# Reading a helix-turn-helix target through its antibody

## The site and the starting antibody

Let's begin with a phenylalanine. It sits in a loop near the front of our target, a helix-turn-helix domain protein from Gemmata, and it offers a greasy aromatic ring to anything that docks there. Domains of this family typically bind DNA. Our binder is an antibody Fv, a VH paired with a VL, and here are the two partners.

Target sequence: MARPATPMFPEPTAEEICSEGALSPDGAAEFTSLSRPEIDRAIARGEIEIFRYGRRVLIAKREAVRWLATYLEASRQNAGRI

Starting antibody: VH: QVQLVESGGGVVQPGRSLRLSCAASGFTFIFFNMHWIRQSPGKGLEWVAIIRAVDGNKYYADSVKGRFTISRDNSKNTLYLQMNSLRAEDTAVYYCAKEVRGSAYFIYGMGVWGQGTTVTVSS VL: DIQMTQSPSTLSTSVGDRVTITCRASQSISSRLAWYQQKPGKAPKLLIYKASTLQSGVPSRFSGSGSGTEFTLTISSLQPDDFATYYCQQYYNTITFGQGTKLEIK

Co-folded model of the target and the binder:
């Protein structure tokens, strides 16, 4: 069977990523029910995708959901099973 | 601090198999895409494979597709490369690498590399 | 695959010089380009990603520019520690590296 010809790494637009809205870091903390320092640490560790508009940081709602789900899975693996 | 340690390299005859391991520490492994890259005098740096963090999707260079399998065990913070049907052209130093940032959307650069493990395929 | 061609292949230069290394892509890669430094016997080290974003811990004398098909790595005032081989790498569609540019003492 011939190899696939399609590109492996298509780049979505910011509009596609932010189609369900975007949050400030404070908004992301509220949305995820985590503290603002927890969000700031995730940003610093490079675990959560951000966009910058001037001095402002934005996090797509979709990204906040993805990050929270992964964070919970990582916590389960470190703390044992539910 | 981020640390990546490869192991499993060696000298093998063509047609044989090897499995490489990459032990990761100092970061939350599950968030990051991981790569294998190899380097040889004849071909320089050559990307081999990626396994994505969240969805686990795997992508391979054409030169290894069908012969190599990348995998990860998030509970052991370990990345693997199963190399089957090895050829002389696969002779290289193999590096694992962590992407600089975790992302579901983009690929970034390889932020941290291991020291490498040497694979030699010769008759 | 997208071919990445670096120039020059070797550059002889002196401490204090401004150094420019060029990387050309065979098709547009937007800004999906990284630069690496490698010293003999060591793994490559990331310098720049997204064409111009400096990796943490990399000296500010390094800078990157370009988009589309033409990219440059600039070292504003060369230091002794900067003699190494430099690679560009695209990550727009698959991943490919340039052949390298060796920076030598003149």
């Amino acid at each position: 069977m011939a190899r696939p010809a399609t590109p492996m790494f298509p780049e979505p637009t910011a509009e596609e990523i932010c189609s369900e809205g975007a949050l400030s870091p404070d908004g992301a903390a509220e949305f995820t029910s985590l503290s603002r320092p927890e969000i700031d640490r995730a940003i610093a560790r490079g675990e959560i995708e951000i966009f910058r508009y001037g001095r402002r940081v934005l996090i797509a709602k979709r990204e906040a959901v993805r990050w929270l789900a992964t964070y919970l899975e990582a916590s389960r693996q470190n703390a044992g099973r539910i | 601090q981020v640390q990546l340690v490869e192991s499993g390299g060696g000298v093998v005859q063509p047609g044989r198999s090897l499995r490489l391991s990459c032990a990761a520490s100092g970061f939350t492994f599950i968030f990051f895409n991981m790569h294998w890259i190899r380097q040889s005098p004849g071909k320089g740096l050559e990307w081999v494979a990626i396994i994505r963090a969240v969805d686990g999707n795997k992508y391979y260079a054409d030169s290894v597709k069908g012969r190599f399998t990348i995998s990860r065990d998030n509970s052991k913070n370990t990345l693997y490369l199963q190399m089957n049907s090895l050829r002389a052209e696969d002779t290289a130093v193999y590096y694992c690498a962590k992407e600089v940032r975790g992302s579901a959307y983009f690929i970034y650069g390889m932020g941290v590399w291991g020291q490498g493990t040497t694979v030699t395929v010769s008759s | 695959d997208i071919q990445m061609t670096q120039s020059p292949s070797t550059l002889s230069t002196s401490v204090g010089d401004r150094v420019t290394i060029t990387c050309r892509a065979s098709q547009s890669i937007s800004s999906r380009l990284a630069w690496y430094q490698q010293k003999p016997g060591k793994a490559p080290k990331l310098l720049i990603y997204k064409a111009s974003t400096l990796q943490s811990g990399v000296p500010s004398r390094f800078s990157g520019s370009g988009s589309g098909t033409e990219f440059t790595l600039t070292i504003s005032s060369l230091q002794p520690d900067d003699f190494a081989t430099y690679y560009c790498q695209q990550y727009y569609n698959t991943i490919t590296f340039g052949q390298g540019t060796k920076l030598e003492i003149k």

Numbering simply runs along each chain, so it follows no antibody scheme.

That phenylalanine is target F9. In the starting model, VH W47, I50, Y59 and I107 gather around it, with VL I95. Further along, the site turns acidic: target E47, E49 and E63 face the VH loops, with target R45 and R66 close by. VH F31 and F32 cover the ground from G46 to the helix carrying W67, T70 and Y71.

A word of caution: structures and outcomes here are all computed, and "stronger" or "weaker" reflects a predicted interface, never a measured affinity.

## The acidic stretch: E47, E49 and E63

Our first design carries three mutations, VH F31→N/Y105→L and VL N93→G. In the parent sequence, F31 lies against target E47, W67, T70 and Y71. Y105 packs on P12, I17, E49 and E63, with a hydrogen bond to E63, and VL N93 touches P7 and bonds to the backbone of M8. Under this trio, the predicted affinity of the binder moves sharply downward, and the parent sequence stays. The model gives no trustworthy placement, so there are no new contacts to read. One plausible factor is that leucine cannot replace tyrosine's hydrogen bond to E63, but the three mutations can't be separated.

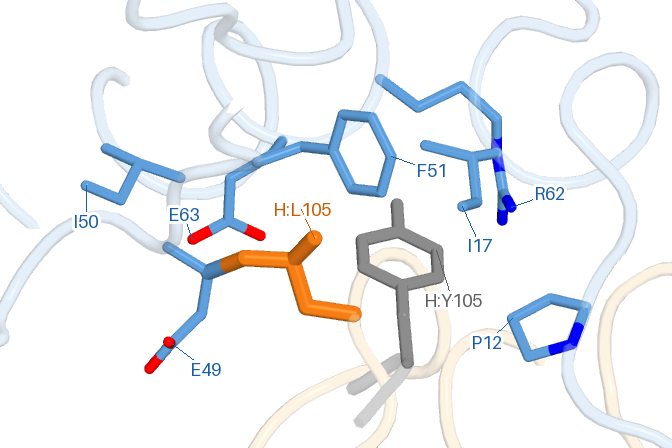
Close-up of VH Y105→L near target P12, I17, E49 and E63, with the old side chain in gray, the new one in orange and the target's residues in blue. Only one of the repeated predictions is pictured each time, with dashes for its possible hydrogen bonds; some don't hold up in repeat predictions, and the text doesn't count them.

Next come VH F31→I/F32→E with VL Y92→L. F31 we have met; F32 packs on target G46 and E47, while VL Y92 only grazes F9. As a result of these mutations, predicted affinity toward the target is lost, by a wide margin, and the parent sequence is kept. Again the docking is too uncertain to interpret. A likely contributor is F32→E, which would bring a negative charge up to the negative E47, though the blame may be shared.

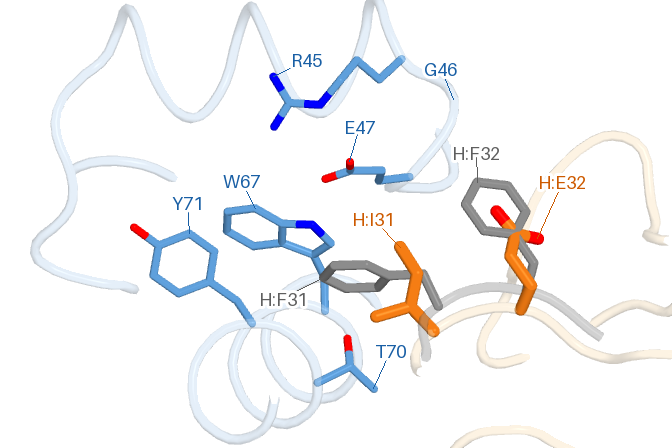
Close-up of VH F31→I and F32→E, with target G46, E47, W67, T70 and Y71 among the residues drawn.

The third design combines VH T28→M/G102→N/Y108→F. T28 hydrogen-bonds to target E47, G102 pairs backbone to backbone with G46, and Y108 packs on E49 and hydrogen-bonds to it. In our computational screen, this combination is predicted to weaken binding greatly, so we retain the parent sequence. No reliable pose comes back. Phenylalanine lacks the hydroxyl that lets Y108 hydrogen-bond to E49, which may be part of the story, but nothing here isolates it.

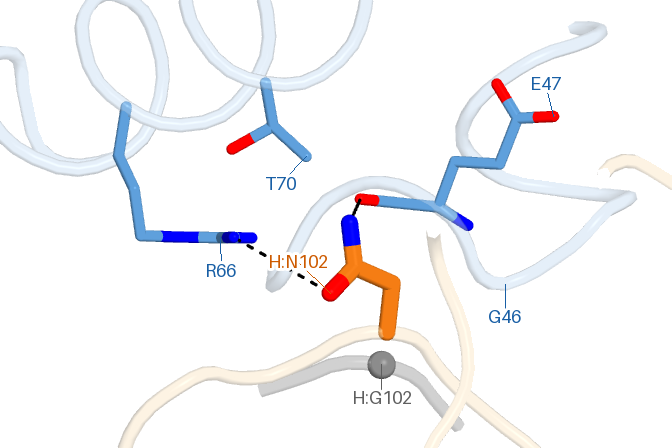
Close-up of VH G102→N near target G46, E47, R66 and T70.

Now a single mutation, VH S103→I. The serine hydrogen-bonds to target E49. The S103→I variant, set against the parent sequence, is predicted to be a much weaker binder of the target, and it is not carried forward. The model can't place the isoleucine with confidence. Still, this mutation stands alone, so the predicted loss belongs to it. The probable reason is polarity: isoleucine's side chain cannot hydrogen-bond to the acidic E49.

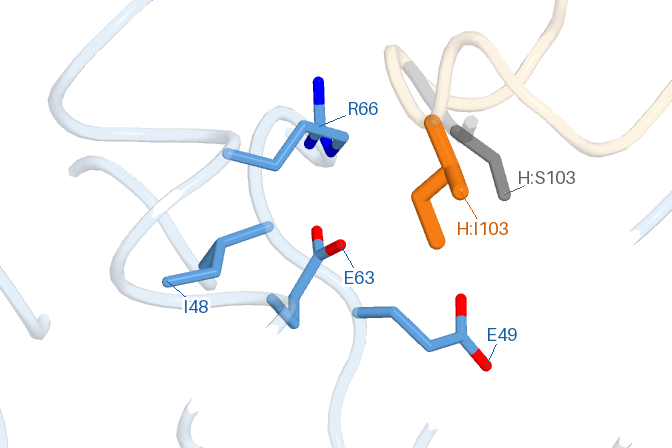
Close-up of VH S103→I near target I48, E49, E63 and R66.

## From the M8 loop across to F51

We cross to the light chain for VL T94→I. The threonine packs on target M8. Under T94→I, the predicted affinity of this binder does not move, and the parent sequence remains. The isoleucine still packs on M8, while neighboring VL I95 gives up its contact with F9. The likely reading is that M8, a nonpolar residue, accepts either side chain at this edge.

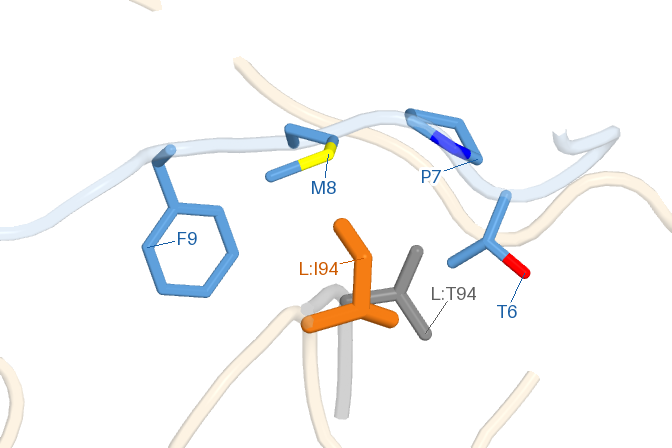
Close-up of VL T94→I near target T6, P7, M8 and F9.

Back to VH position 32, this time with F32→I alone. The phenylalanine packs on target G46 and E47. As a result of F32→I, predicted affinity toward the target is lost, again heavily, and the parent sequence holds its place. The variant has no dependable pose, so we can't trace the loss through contacts. Isoleucine is greasy but has no ring, which suggests that an aromatic side chain matters here.

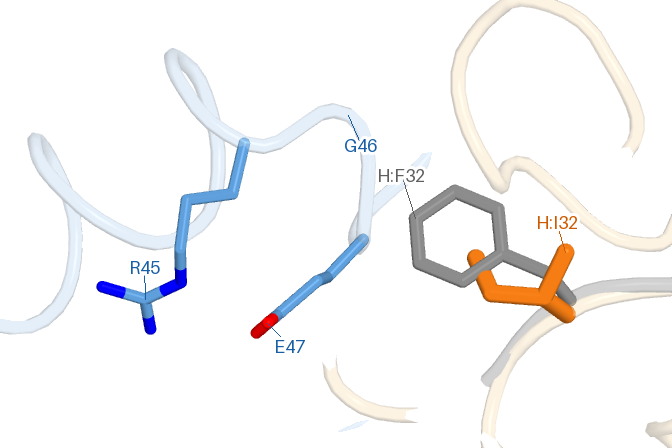
Close-up of VH F32→I, the variant laid onto the earlier design's pose, near target R45, G46 and E47.

Then VH F106→Y. In the parent sequence, F106 packs on target E11, I17, E49 and F51. In our computational screen, F106→Y is predicted to strengthen binding, and this design becomes the new parent sequence. Tyrosine keeps all four of those contacts, adds packing on P12 and hydrogen-bonds to the backbone of P12. The probable gain is that added polar contact, made without giving up the aromatic ring.

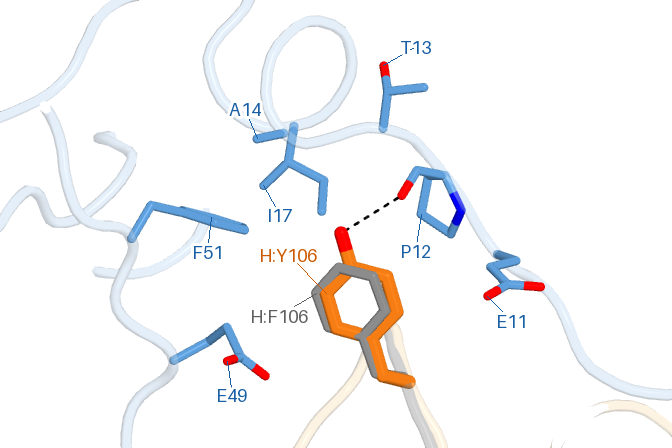
Close-up of VH F106→Y near target E11, P12, I17, E49 and F51.

## Around R66 and R45

With Y106 in place, we turn to VH V54→D. The valine packs on target R66. The V54→D variant, set against the parent sequence, is predicted to be an equivalent binder of the target, so the valine stays. The aspartate hardly reaches R66. Its negative charge suits an arginine in principle, but the thin contact suggests that this spot contributes little either way.

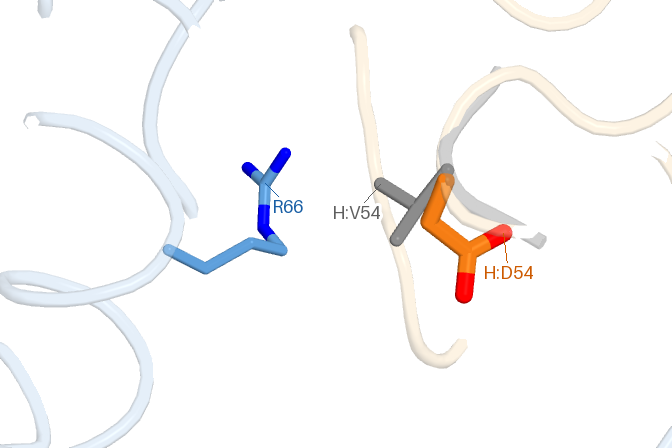
Close-up of VH V54→D near target R66.

At the other end of the VH contact surface we try T28→R. In the current parent sequence, T28 makes only slight contact with target E47 and A74. Under T28→R, the predicted affinity of this binder does not move, and the mutation is not adopted. The arginine forms a salt bridge with E47, yet it also sits close to R45, another positive charge. Attraction and repulsion may roughly cancel.

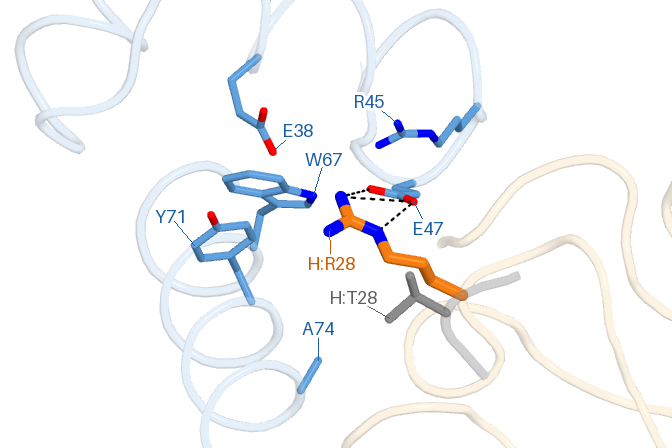
Close-up of VH T28→R near target R45, E47, W67, Y71 and A74.

VH E99→D concerns a residue in CDR-H3 with no steady contact to the target at all. As a result of E99→D, predicted affinity toward the target is lost by a large amount, and the parent sequence is unchanged. D99 makes no steady target contact either. Elsewhere, VH R101 gains packing on G46, while Y105 loses its hydrogen bond to E63. Aspartate has the same charge but a shorter side chain, so E99 may support the loop from within; the target contacts alone don't explain so large a drop.

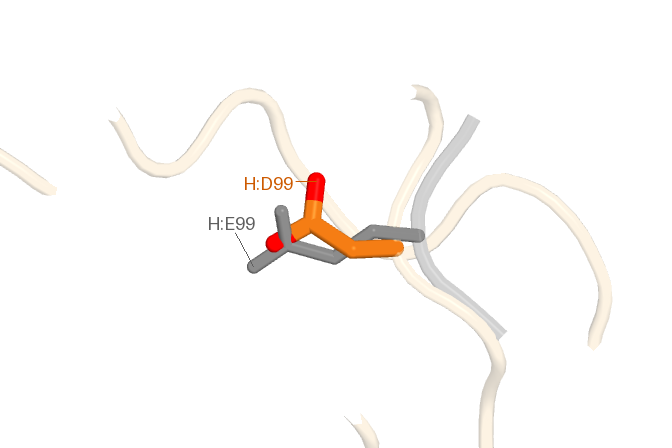
Close-up of VH E99→D, with no target residue close enough to be drawn.

## G46, E47 and the reach to M8

Another trio follows: VH F31→K/R52→D/S103→E. F31 packs on target E47, W67, T70 and Y71, R52 just brushes P10, and S103 hydrogen-bonds to E49. In our computational screen, these mutations together are predicted to weaken binding severely, so the parent sequence carries on. No convincing arrangement emerges. S103→E would set a negative charge against the negative E49, a likely source of trouble, although the trio can't assign shares.

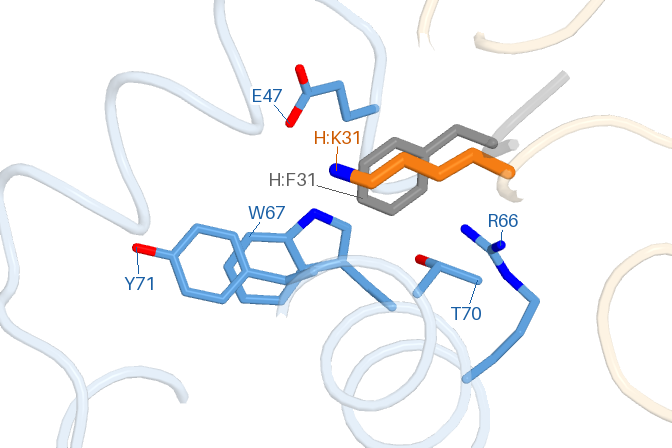
Close-up of VH F31→K near target E47, R66, W67, T70 and Y71.

We return to position 32 with VH F32→W, which keeps a ring but enlarges it. The phenylalanine still packs on target G46 and E47. The F32→W variant, set against the parent sequence, is predicted to be a weaker binder of the target, and F32 stays. Tryptophan packs on the same two residues, so the listed contacts don't account for the drop. Its extra size may simply fit less well.

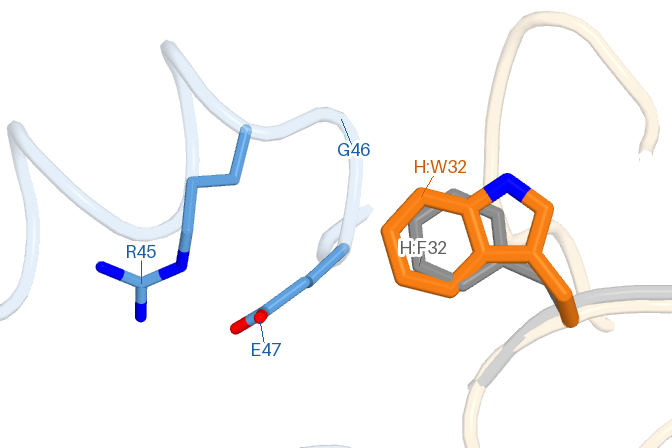
Close-up of VH F32→W near target R45, G46 and E47.

VH Y59→F removes one hydroxyl. The tyrosine packs on target M8 and F9. Under Y59→F, the predicted affinity of this binder does not move, and the parent sequence keeps its tyrosine. Phenylalanine packs on the same pair. In this version of the interface, the aromatic ring probably does the work, and the hydroxyl adds little.

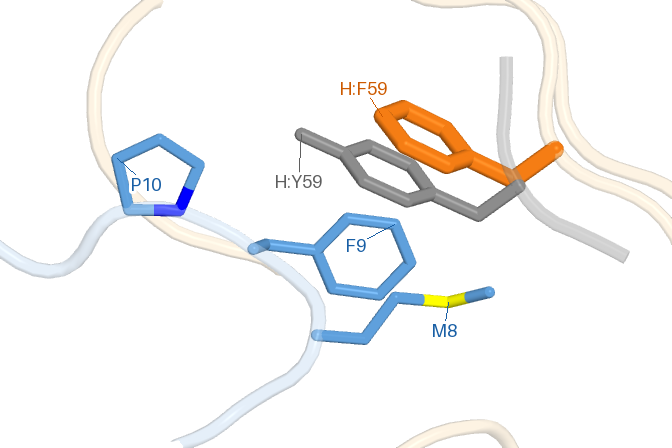
Close-up of VH Y59→F near target M8, F9 and P10.

## R45 and R66 again, then F9 and E11

The next design joins VH T28→R/R52→K/A104→P. T28 barely meets target E47 and A74, R52 brushes P10, and A104 packs on R66. As a result of the three together, predicted affinity toward the target is gained, and all three enter the new parent sequence. R28 forms the salt bridge with E47, again near R45, and now also packs on Y71. K52 has no steady contact, and P104 still packs on R66. T28→R was neutral alone, so the gain must involve its partners or the combination. Proline's larger nonpolar surface may help against R66, but that remains untested by itself.

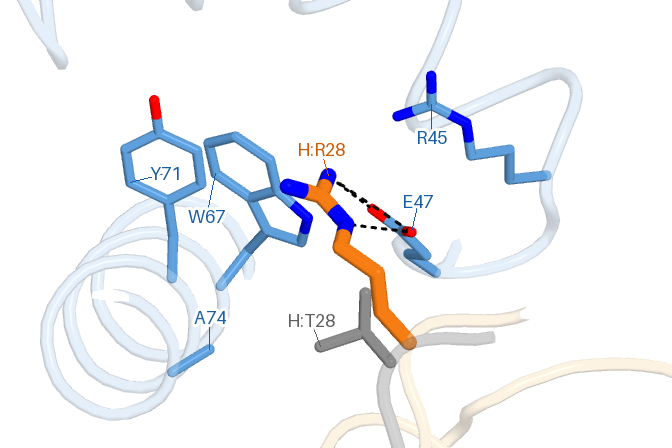
Close-up of VH T28→R near target R45, E47, W67, Y71 and A74.

Now to the phenylalanine we opened with, and VH I107→Y. The isoleucine packs on target F9. In our computational screen, I107→Y is predicted to strengthen binding, and it is carried forward as the parent sequence. Y107 still packs on F9, and its backbone hydrogen-bonds to E11. Around it, Y105 pairs backbone to backbone with E11, Y108 packs on E49, and VL R32 bonds to the backbone of F9. In exchange, VH W47 and Y59 let go of F9, and VL N93 leaves P7. A likely benefit is an aromatic ring facing an aromatic ring.

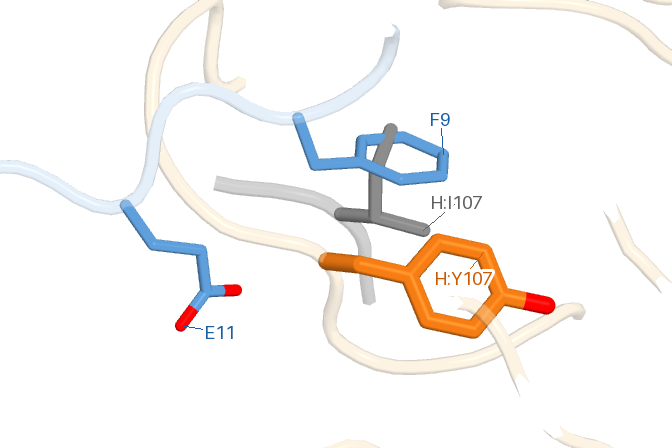
Close-up of VH I107→Y near target F9 and E11.

Finally, VH Y59→W. In the updated parent sequence, Y59 packs on target M8 and hydrogen-bonds to the backbone of T6. The Y59→W variant, set against the parent sequence, is predicted to be an equivalent binder of the target, so Y59 remains. Tryptophan packs on T6, P7 and M8 but loses that hydrogen bond. Broader packing probably offsets the lost polar contact.

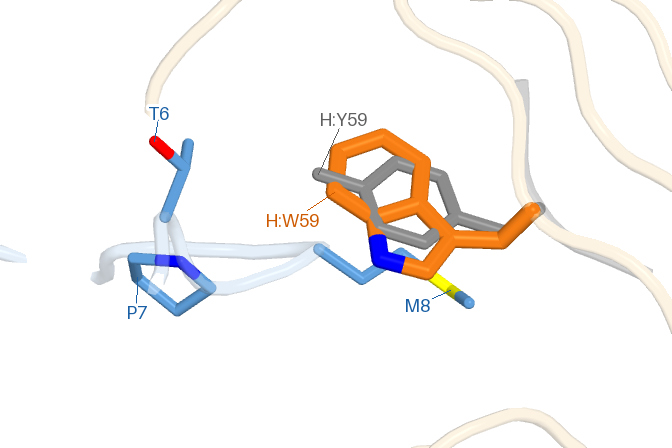
Close-up of VH Y59→W near target T6, P7 and M8.

The overall best is therefore the design that arrived with I107→Y. It carries VH T28→R/R52→K/A104→P/F106→Y/I107→Y, and it is predicted to be a far stronger binder than the starting antibody.

Final antibody: VH: QVQLVESGGGVVQPGRSLRLSCAASGFRFIFFNMHWIRQSPGKGLEWVAIIKAVDGNKYYADSVKGRFTISRDNSKNTLYLQMNSLRAEDTAVYYCAKEVRGSPYYYYGMGVWGQGTTVTVSS VL: DIQMTQSPSTLSTSVGDRVTITCRASQSISSRLAWYQQKPGKAPKLLIYKASTLQSGVPSRFSGSGSGTEFTLTISSLQPDDFATYYCQQYYNTITFGQGTKLEIK

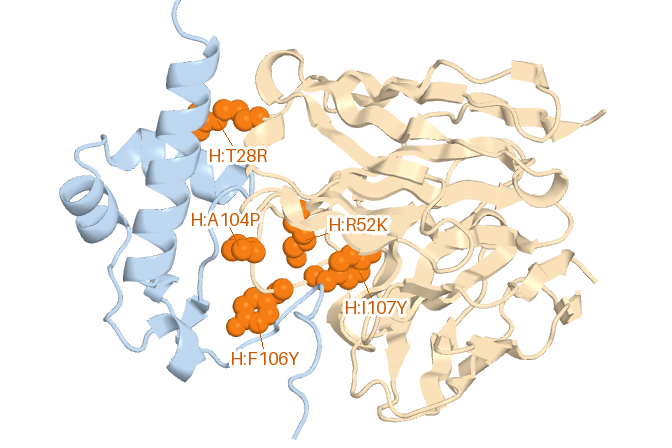
The whole final complex, with the target in pale blue, the binder in pale orange and the side chains that differ from the start shown as orange spheres.

## What this target wants from a binder

The predictions favor a CDR-H3 rich in tyrosine. At VH 106, an aromatic ring with a hydroxyl suits the ground between target E11 and F51, and at VH 107 a tyrosine facing F9 is preferred to isoleucine. Y105 and Y108 look worth keeping for their contacts with E63 and E49, though their replacements were only tried in company.

Facing E49, VH 103 favors a small polar serine. Isoleucine alone is predicted to be very costly, and glutamate appears only within a failing trio. At VH 32, the predictions favor phenylalanine itself: isoleucine loses heavily, tryptophan loses less, and glutamate fails in company. F31 also deserves caution, since every design replacing it fares much worse, but never on its own evidence.

Some positions are forgiving. VH 59 accepts any of the three large aromatics, VH 54 takes valine or aspartate, and VL 94 takes threonine or isoleucine. Arginine at VH 28 is neutral alone and belongs to a helpful trio, whose lysine at 52 and proline at 104 remain unproven individually.

What should a designer avoid? The predictions speak against giving up the serine that meets E49, and they make extra negative charge beside E47 or E49 look risky. They also advise leaving VH E99 alone: a residue can matter greatly without touching the target.